# Designing a minibinder against a PucR family regulator

The target was a PucR family transcriptional regulator from an Acidimicrobiia bacterium, possibly a single domain of it.

Target sequence: MLGGIIEYDERKDGRLLETLRVYFEANCSQQDAADQLFVHHKTVRYRLTRIEELSGLDLSKHEDRINLDLALKVQSVMDVLAAGV

Starting minibinder sequence: MKSIADEIKEKIYEKFEPFGEALEEAKGDVGFEEVLKAAEKDYEAFSELMDKFLEKILEKAKQ

Here is the predicted structure of the unmutated complex.
Amino acid sequence: MLGGIIEYDERKDGRLLETLRVYFEANCSQQDAADQLFVHHKTVRYRLTRIEELSGLDLSKHEDRINLDLALKVQSVMDVLAAGV
Amino acid sequence: MKSIADEIKEKIYEKFEPFGEALEEAKGDVGFEEVLKAAEKDYEAFSELMDKFLEKILEKAKQ
Repeated sequence: MLGGIIEYDERKDGRLLETLRVYFEANCSQQDAADQLFVHHKTVRYRLTRIEELSGLDLSKHEDRINLDLALKVQSVMDVLAAGV
Repeated sequence: MKSIADEIKEKIYEKFEPFGEALEEAKGDVGFEEVLKAAEKDYEAFSELMDKFLEKILEKAKQ
């Protein structure tokens, strides 16, 4: 689910994961996410489209938003545990 | 067909299996059933409650 996004960000020096995190924090508002990231709204739209392509999920569907948000939250906790343990 | 609640349970149990004591303590401290109920129709409530639940797992795992 997140593997393709992580790989893309590493290989392309991308900001897909950060964009996704901010998008969820902005209550799924592309404009609010763009404002917080200091980018154009079209940049957020492009990145979210790439996220959907790489994850195989559809952000317009409630269950897919839940699953992707969950995956992101779990990854963040696992990263902290790996760094601090 | 799996429910969204079942999918959430499976992901949590799979990822936090190495931290089983922390997981069980977090389930006792935070209303895990409320997290699962919110996931069905209330994205904003789910997001907030899941953050709290995961923070409890992290807190217990550091002990």

All structures and binding outcomes described here were predicted by a model, and none was measured at the bench.

## Helix 4 and the loop after helix 1

Trial 1 made the mutation I57->V in the starting design, and the model found it about as likely to bind as before. Neither side chain at this helix 4 position kept steady contact with the target. Elsewhere, binder F16 gained packing on target L81, while binder E7 came near the like-charged target E63. The starting design remained the current lead.

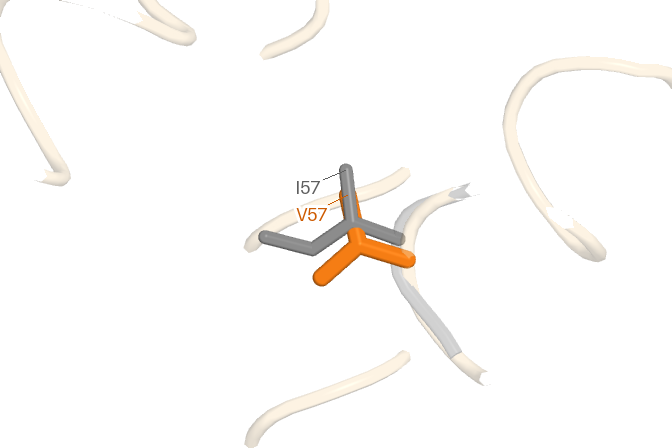
I57->V, with no target residue near enough to draw; close-ups show the old side chain in gray, the new one in orange and target residues in blue. These views use one predicted model apiece and draw its polar contacts as dashes; the text goes by what most predictions agree on, which may be fewer bonds.

In trial 2, Y43->F made the binder more likely to bind, by the model. The tyrosine, on helix 4, had packed against target F24, C28, I66 and D69 and hydrogen-bonded to D69. Phenylalanine gave up that bond, kept the packing and added target R65. Binder E44 also gained contact with target N27, and binder F46 with target D69. Removing the hydroxyl may have let the ring settle better into this partly nonpolar site. The variant became the current lead.

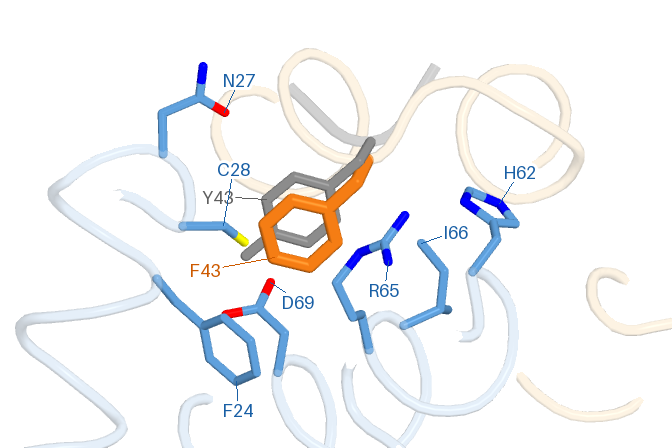
Y43->F among target F24, C28, R65, I66 and D69.

Trial 3, P18->G, left the predicted chance of binding essentially unchanged. Glycine allows a much more flexible backbone than proline, but neither residue engaged the target steadily from this loop. The mutation was not kept.

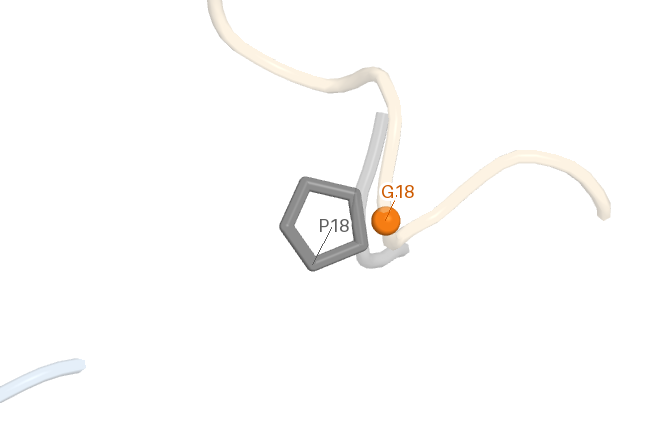
P18->G, with no target residue within drawing distance.

With K62->L in trial 4, binding became more likely in the model. Near the end of helix 4, the lysine had only grazed target V80, whereas leucine packed against target L81. A nonpolar side chain probably suited these greasy neighbors better than a charged one. The current lead now carried Y43->F/K62->L.

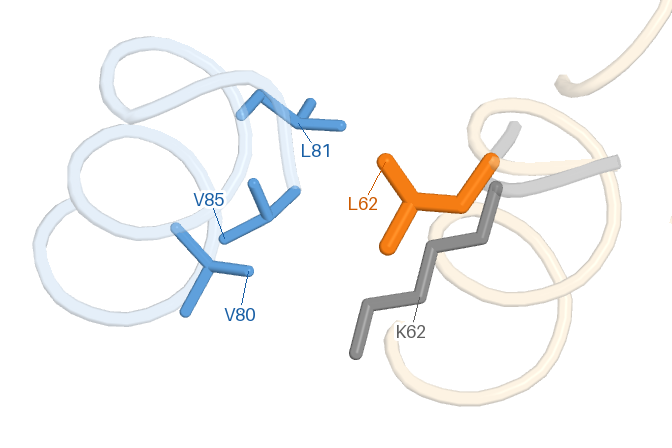
K62->L beside target V80, L81 and V85.

Trial 5 introduced F46->M, which the model judged far less likely to bind. On helix 4, phenylalanine had rested against target I66 and D69, and methionine retained only I66. Both are hydrophobic, so the loss suggests that the breadth and rigidity of the ring mattered. F46 stayed.

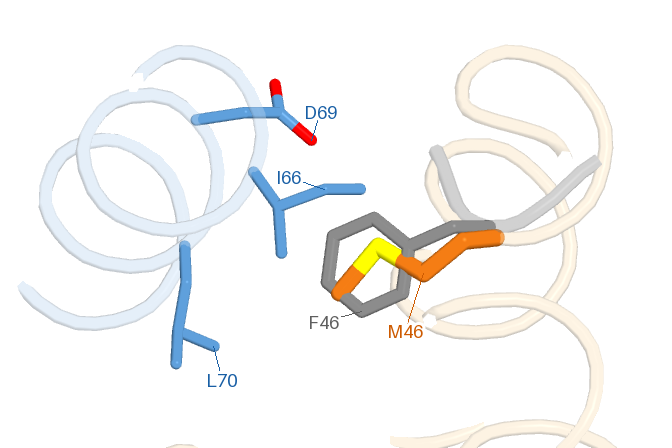
F46->M near target I66, D69 and L70.

Trial 6 restored the original tyrosine with F43->Y, and the design was much less likely to bind, by the model. The ring kept the same packing partners and recovered its hydrogen bond to target D69, while binder E7 gained one to target N67. The contacts do not explain so large a drop. One possibility is that enclosing a hydroxyl cost more in lost hydration than its bond repaid. The current lead kept F43.

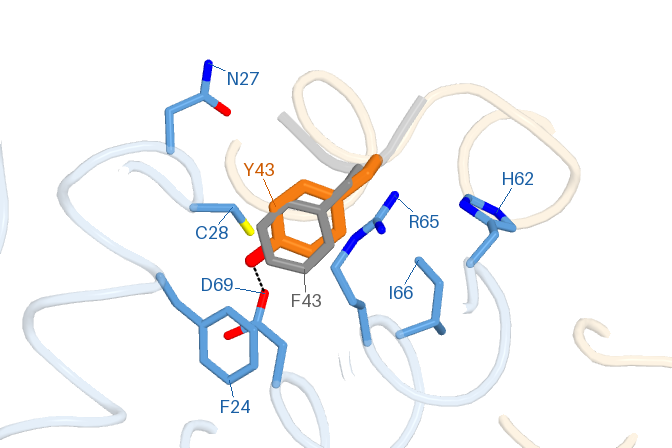
F43->Y with target F24, C28, R65, I66 and D69.

## The loop before helix 4 and the middle of the helix

In trial 7, K41->A made no real difference to the modelled likelihood of binding. The loop lysine had only brushed target H62, and the alanine formed a backbone hydrogen bond to it. That bond brought no evident benefit, and the mutation was set aside.

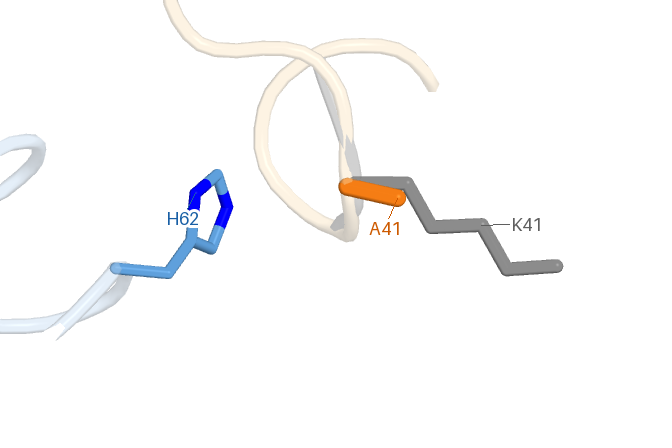
K41->A next to target H62.

After L54->K in trial 8, the model rated the design far less likely to bind. Leucine had packed from the middle of helix 4 against target K73 and V77. The variant could not be placed on the target with confidence, so its contacts are unknown. A positive charge would plausibly be unwelcome between a valine and another lysine. L54 was retained.

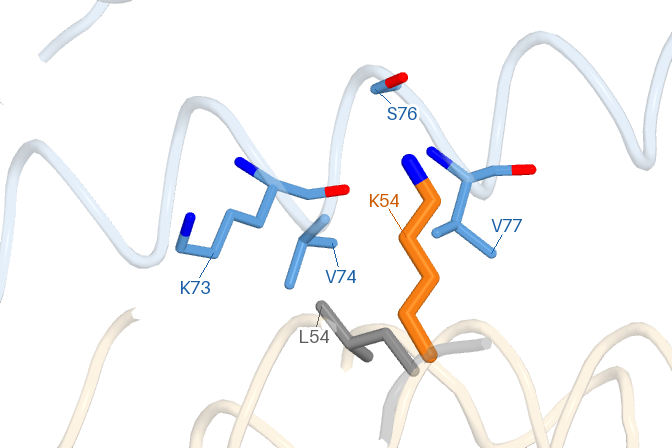
L54->K laid onto the earlier design's pose, with target K73, V74, S76 and V77.

## Helix 1 and its adjoining loop

Trial 9 tested K11->F, and predicted binding was about as likely as for the current lead. The helix 1 lysine had leaned on target L70. Phenylalanine reached A71 and V74 as well, and binder L54 gained contact with target V74. Broader contact did not amount to a better design, and K11 stayed.

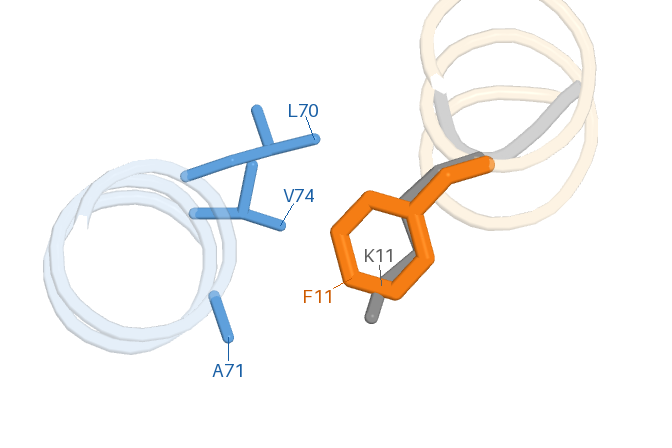
K11->F against target L70, A71 and V74.

The model was similarly indifferent to F19->N in trial 10. The loop phenylalanine had packed on target L81, which the smaller, polar asparagine scarcely reached. That contact therefore seemed dispensable, although the mutation was not adopted.

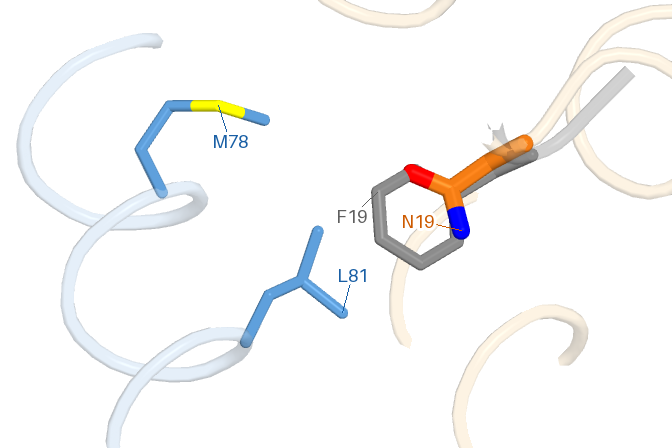
F19->N near target M78 and L81.

Trial 11, E7->Q, gave a design more likely to bind, according to the model. In the current lead, this helix 1 glutamate made only glancing contact with target N67, whereas glutamine hydrogen-bonded to it. An amide can both donate and accept hydrogen bonds, and the swap also removed a negative charge near target E63. Either effect could have helped. The current lead became Y43->F/K62->L/E7->Q.

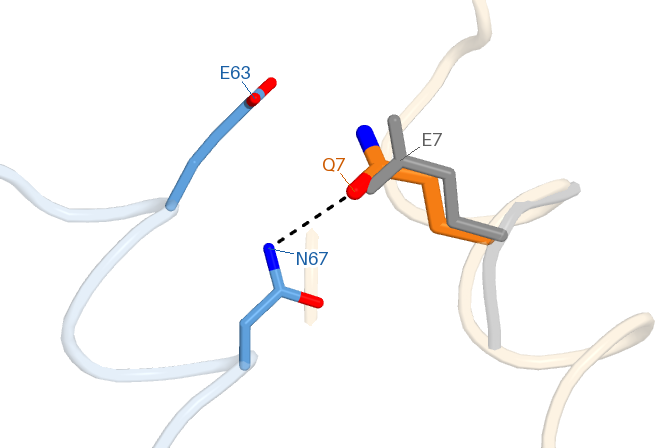
E7->Q with target E63 and N67.

## The start of helix 4 and the face along target V74 and M78

In trial 12, F43->V left the binder less likely to bind in the prediction. Valine still touched target F24, R65 and I66 but lost C28 and D69, while binder F46 picked up target L70. The short side chain apparently could not fill the space the ring had occupied. F43 was kept.

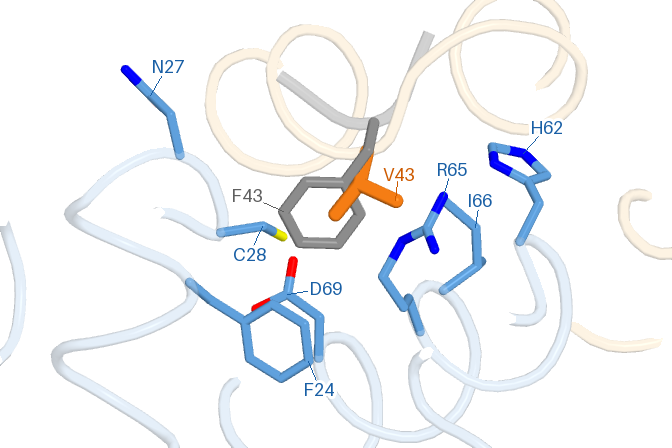
F43->V amid target F24, C28, R65, I66 and D69.

For I12->L in trial 13, the model's assessment hardly moved. Both isomers made only light contact from helix 1 with target L70 and V74. Binder F46 lost its packing on target D69 without an evident penalty, a caution against attributing the result of trial 5 to that contact alone. The current lead was unchanged.

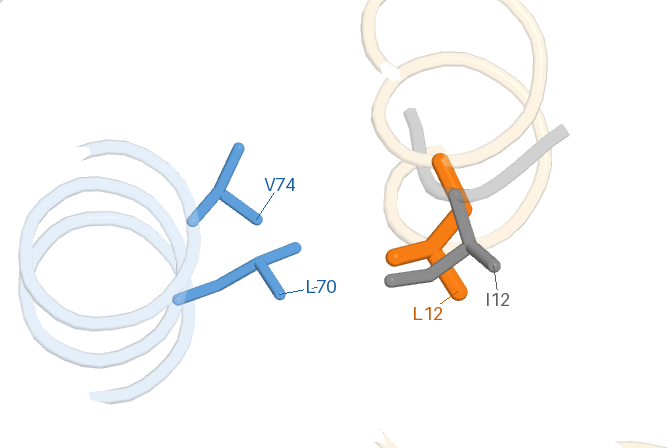
I12->L beside target L70 and V74.

Trial 14 made F16->L, which was predicted to be less likely to bind. From helix 1, phenylalanine had covered target V74, V77 and M78, but leucine only skimmed M78. Binder F19 gained contact with target M78, binder Q7 switched its hydrogen bond from target N67 to E63, and binder A39 lost contact with target I66. Leucine was probably too small to span this hydrophobic patch, and F16 remained.

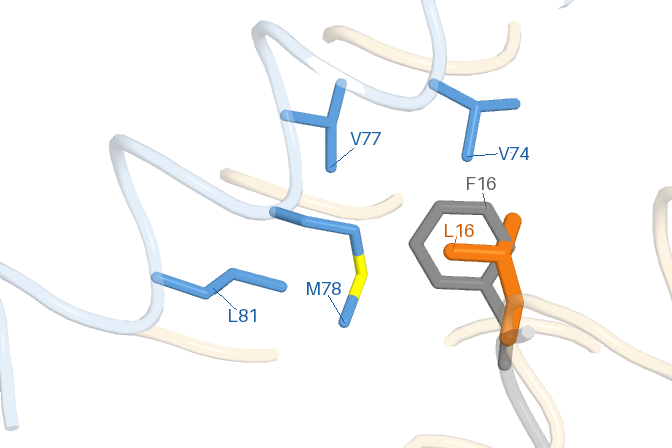
F16->L facing target V74, V77, M78 and L81.

With F19->Y in trial 15, binding was neither more nor less likely, by the model. Tyrosine packed against target L81 as phenylalanine had. Together with the asparagine result, this suggested a tolerant loop position, where an added hydroxyl mattered little. The mutation was not carried forward.

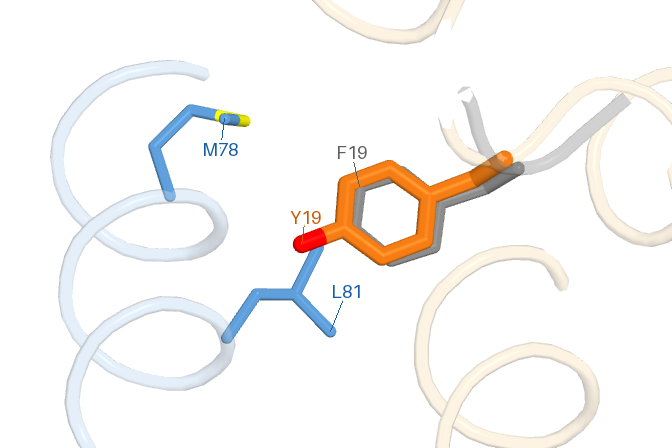
F19->Y alongside target M78 and L81.

## Helices 3 and 4

Trial 16, F43->R, made predicted binding far less likely. The ring that had packed on target F24, C28, R65, I66 and D69 was gone, and the model found no reliable arrangement of the complex. Arginine might in principle pair with target D69, but it would also bring a charge close to R65 and the nonpolar residues. Like tyrosine and valine, it pointed to a preference for a large, wholly nonpolar side chain, and F43 stayed.

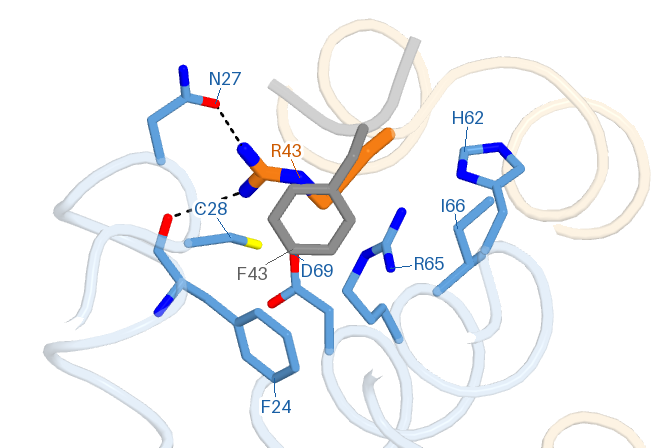
F43->R with target F24, C28, R65, I66 and D69.

The model also considered L54->P, in trial 17, much less likely to bind. Leucine's packing on target K73 and V77 gave way to a complex too uncertain to interpret. Proline lacks the backbone NH that a helix uses for hydrogen bonding, so it may have distorted helix 4. Like lysine, it also removed a well-fitting hydrophobic side chain. The current lead kept L54.

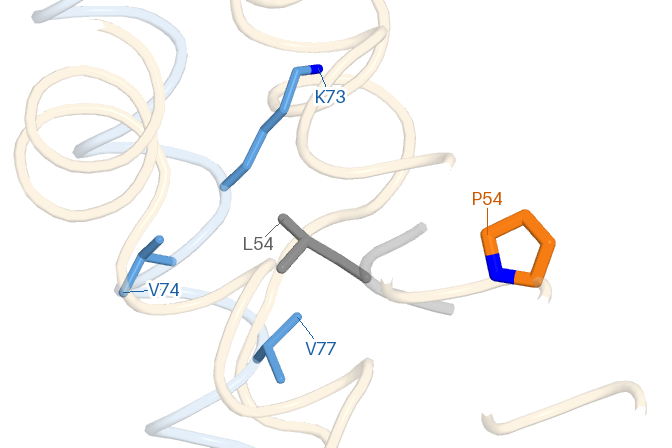
L54->P overlaid on the earlier design's pose, near target K73, V74 and V77.

In trial 18, A39->L produced a design far less likely to bind, by the model. Leucine preserved this helix 3 position's backbone hydrogen bond to target H62 and its packing on target I66. However, binder Q7 lost its bond to target N67, binder I8 its packing on target I66, and binder E40 its backbone bond to target H62. The extra bulk may have pushed the surrounding surfaces apart. A39 was retained.

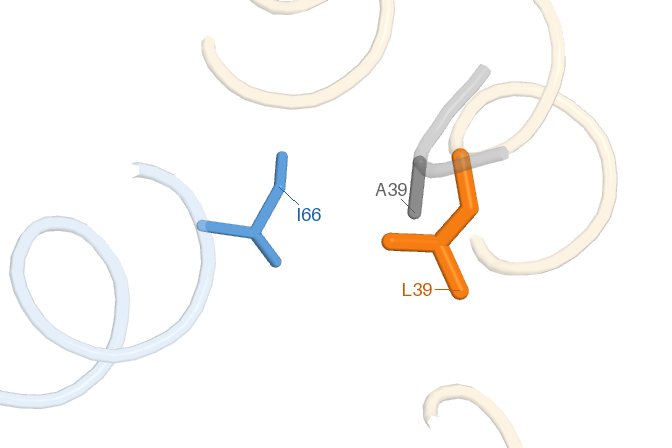
A39->L next to target I66.

## The interface as a whole

The best design carried E7->Q/Y43->F/K62->L. The model was confident in its interface and rated it far more likely to bind than the starting design.

Final sequence: MKSIADQIKEKIYEKFEPFGEALEEAKGDVGFEEVLKAAEKDFEAFSELMDKFLEKILEKALQ

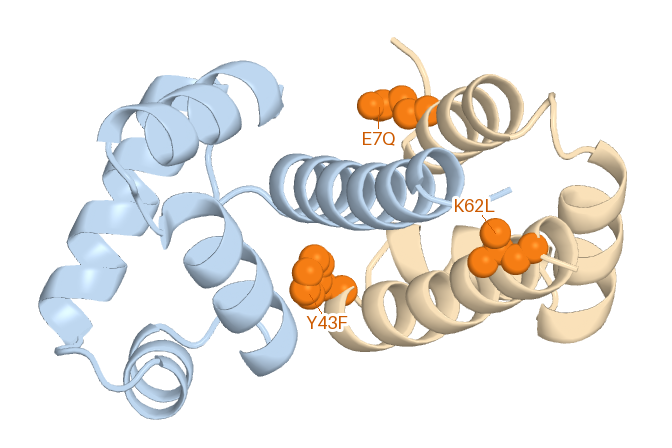
The final complex, with the target in pale blue, the binder in pale orange and the side chains of E7->Q/Y43->F/K62->L as orange spheres.

The predictions favored a binder that covered the target's hydrophobic strip of I66, L70, V74, V77, M78 and L81 with closely fitted side chains. Phenylalanine was preferred at binder 43, in the site around target F24 and C28, at binder 46, against target I66, and at binder 16, over target V74, V77 and M78. Leucine suited binder 54 and 62, facing target V77 and L81 respectively. Binder I4, I8, M50 and L58 also packed along the strip, but were never varied.

Around this packing, the model favored a neutral amide at binder 7, facing target N67, and a small residue at binder 39, beside target H62 and I66. Binder S47 hydrogen-bonded to target D69 and K73, and binder D51 formed a salt bridge with target K73, though neither was tested. Binder positions 11, 12, 18, 19, 41 and 57 tolerated the substitutions tried.

The predictions argued against a hydroxyl, a positive charge or a short side chain at binder 43, smaller or more flexible replacements for the rings at 16 and 46, lysine or proline at 54, and added bulk at 39. An extra contact or hydrogen bond was not enough by itself to make predicted binding more likely.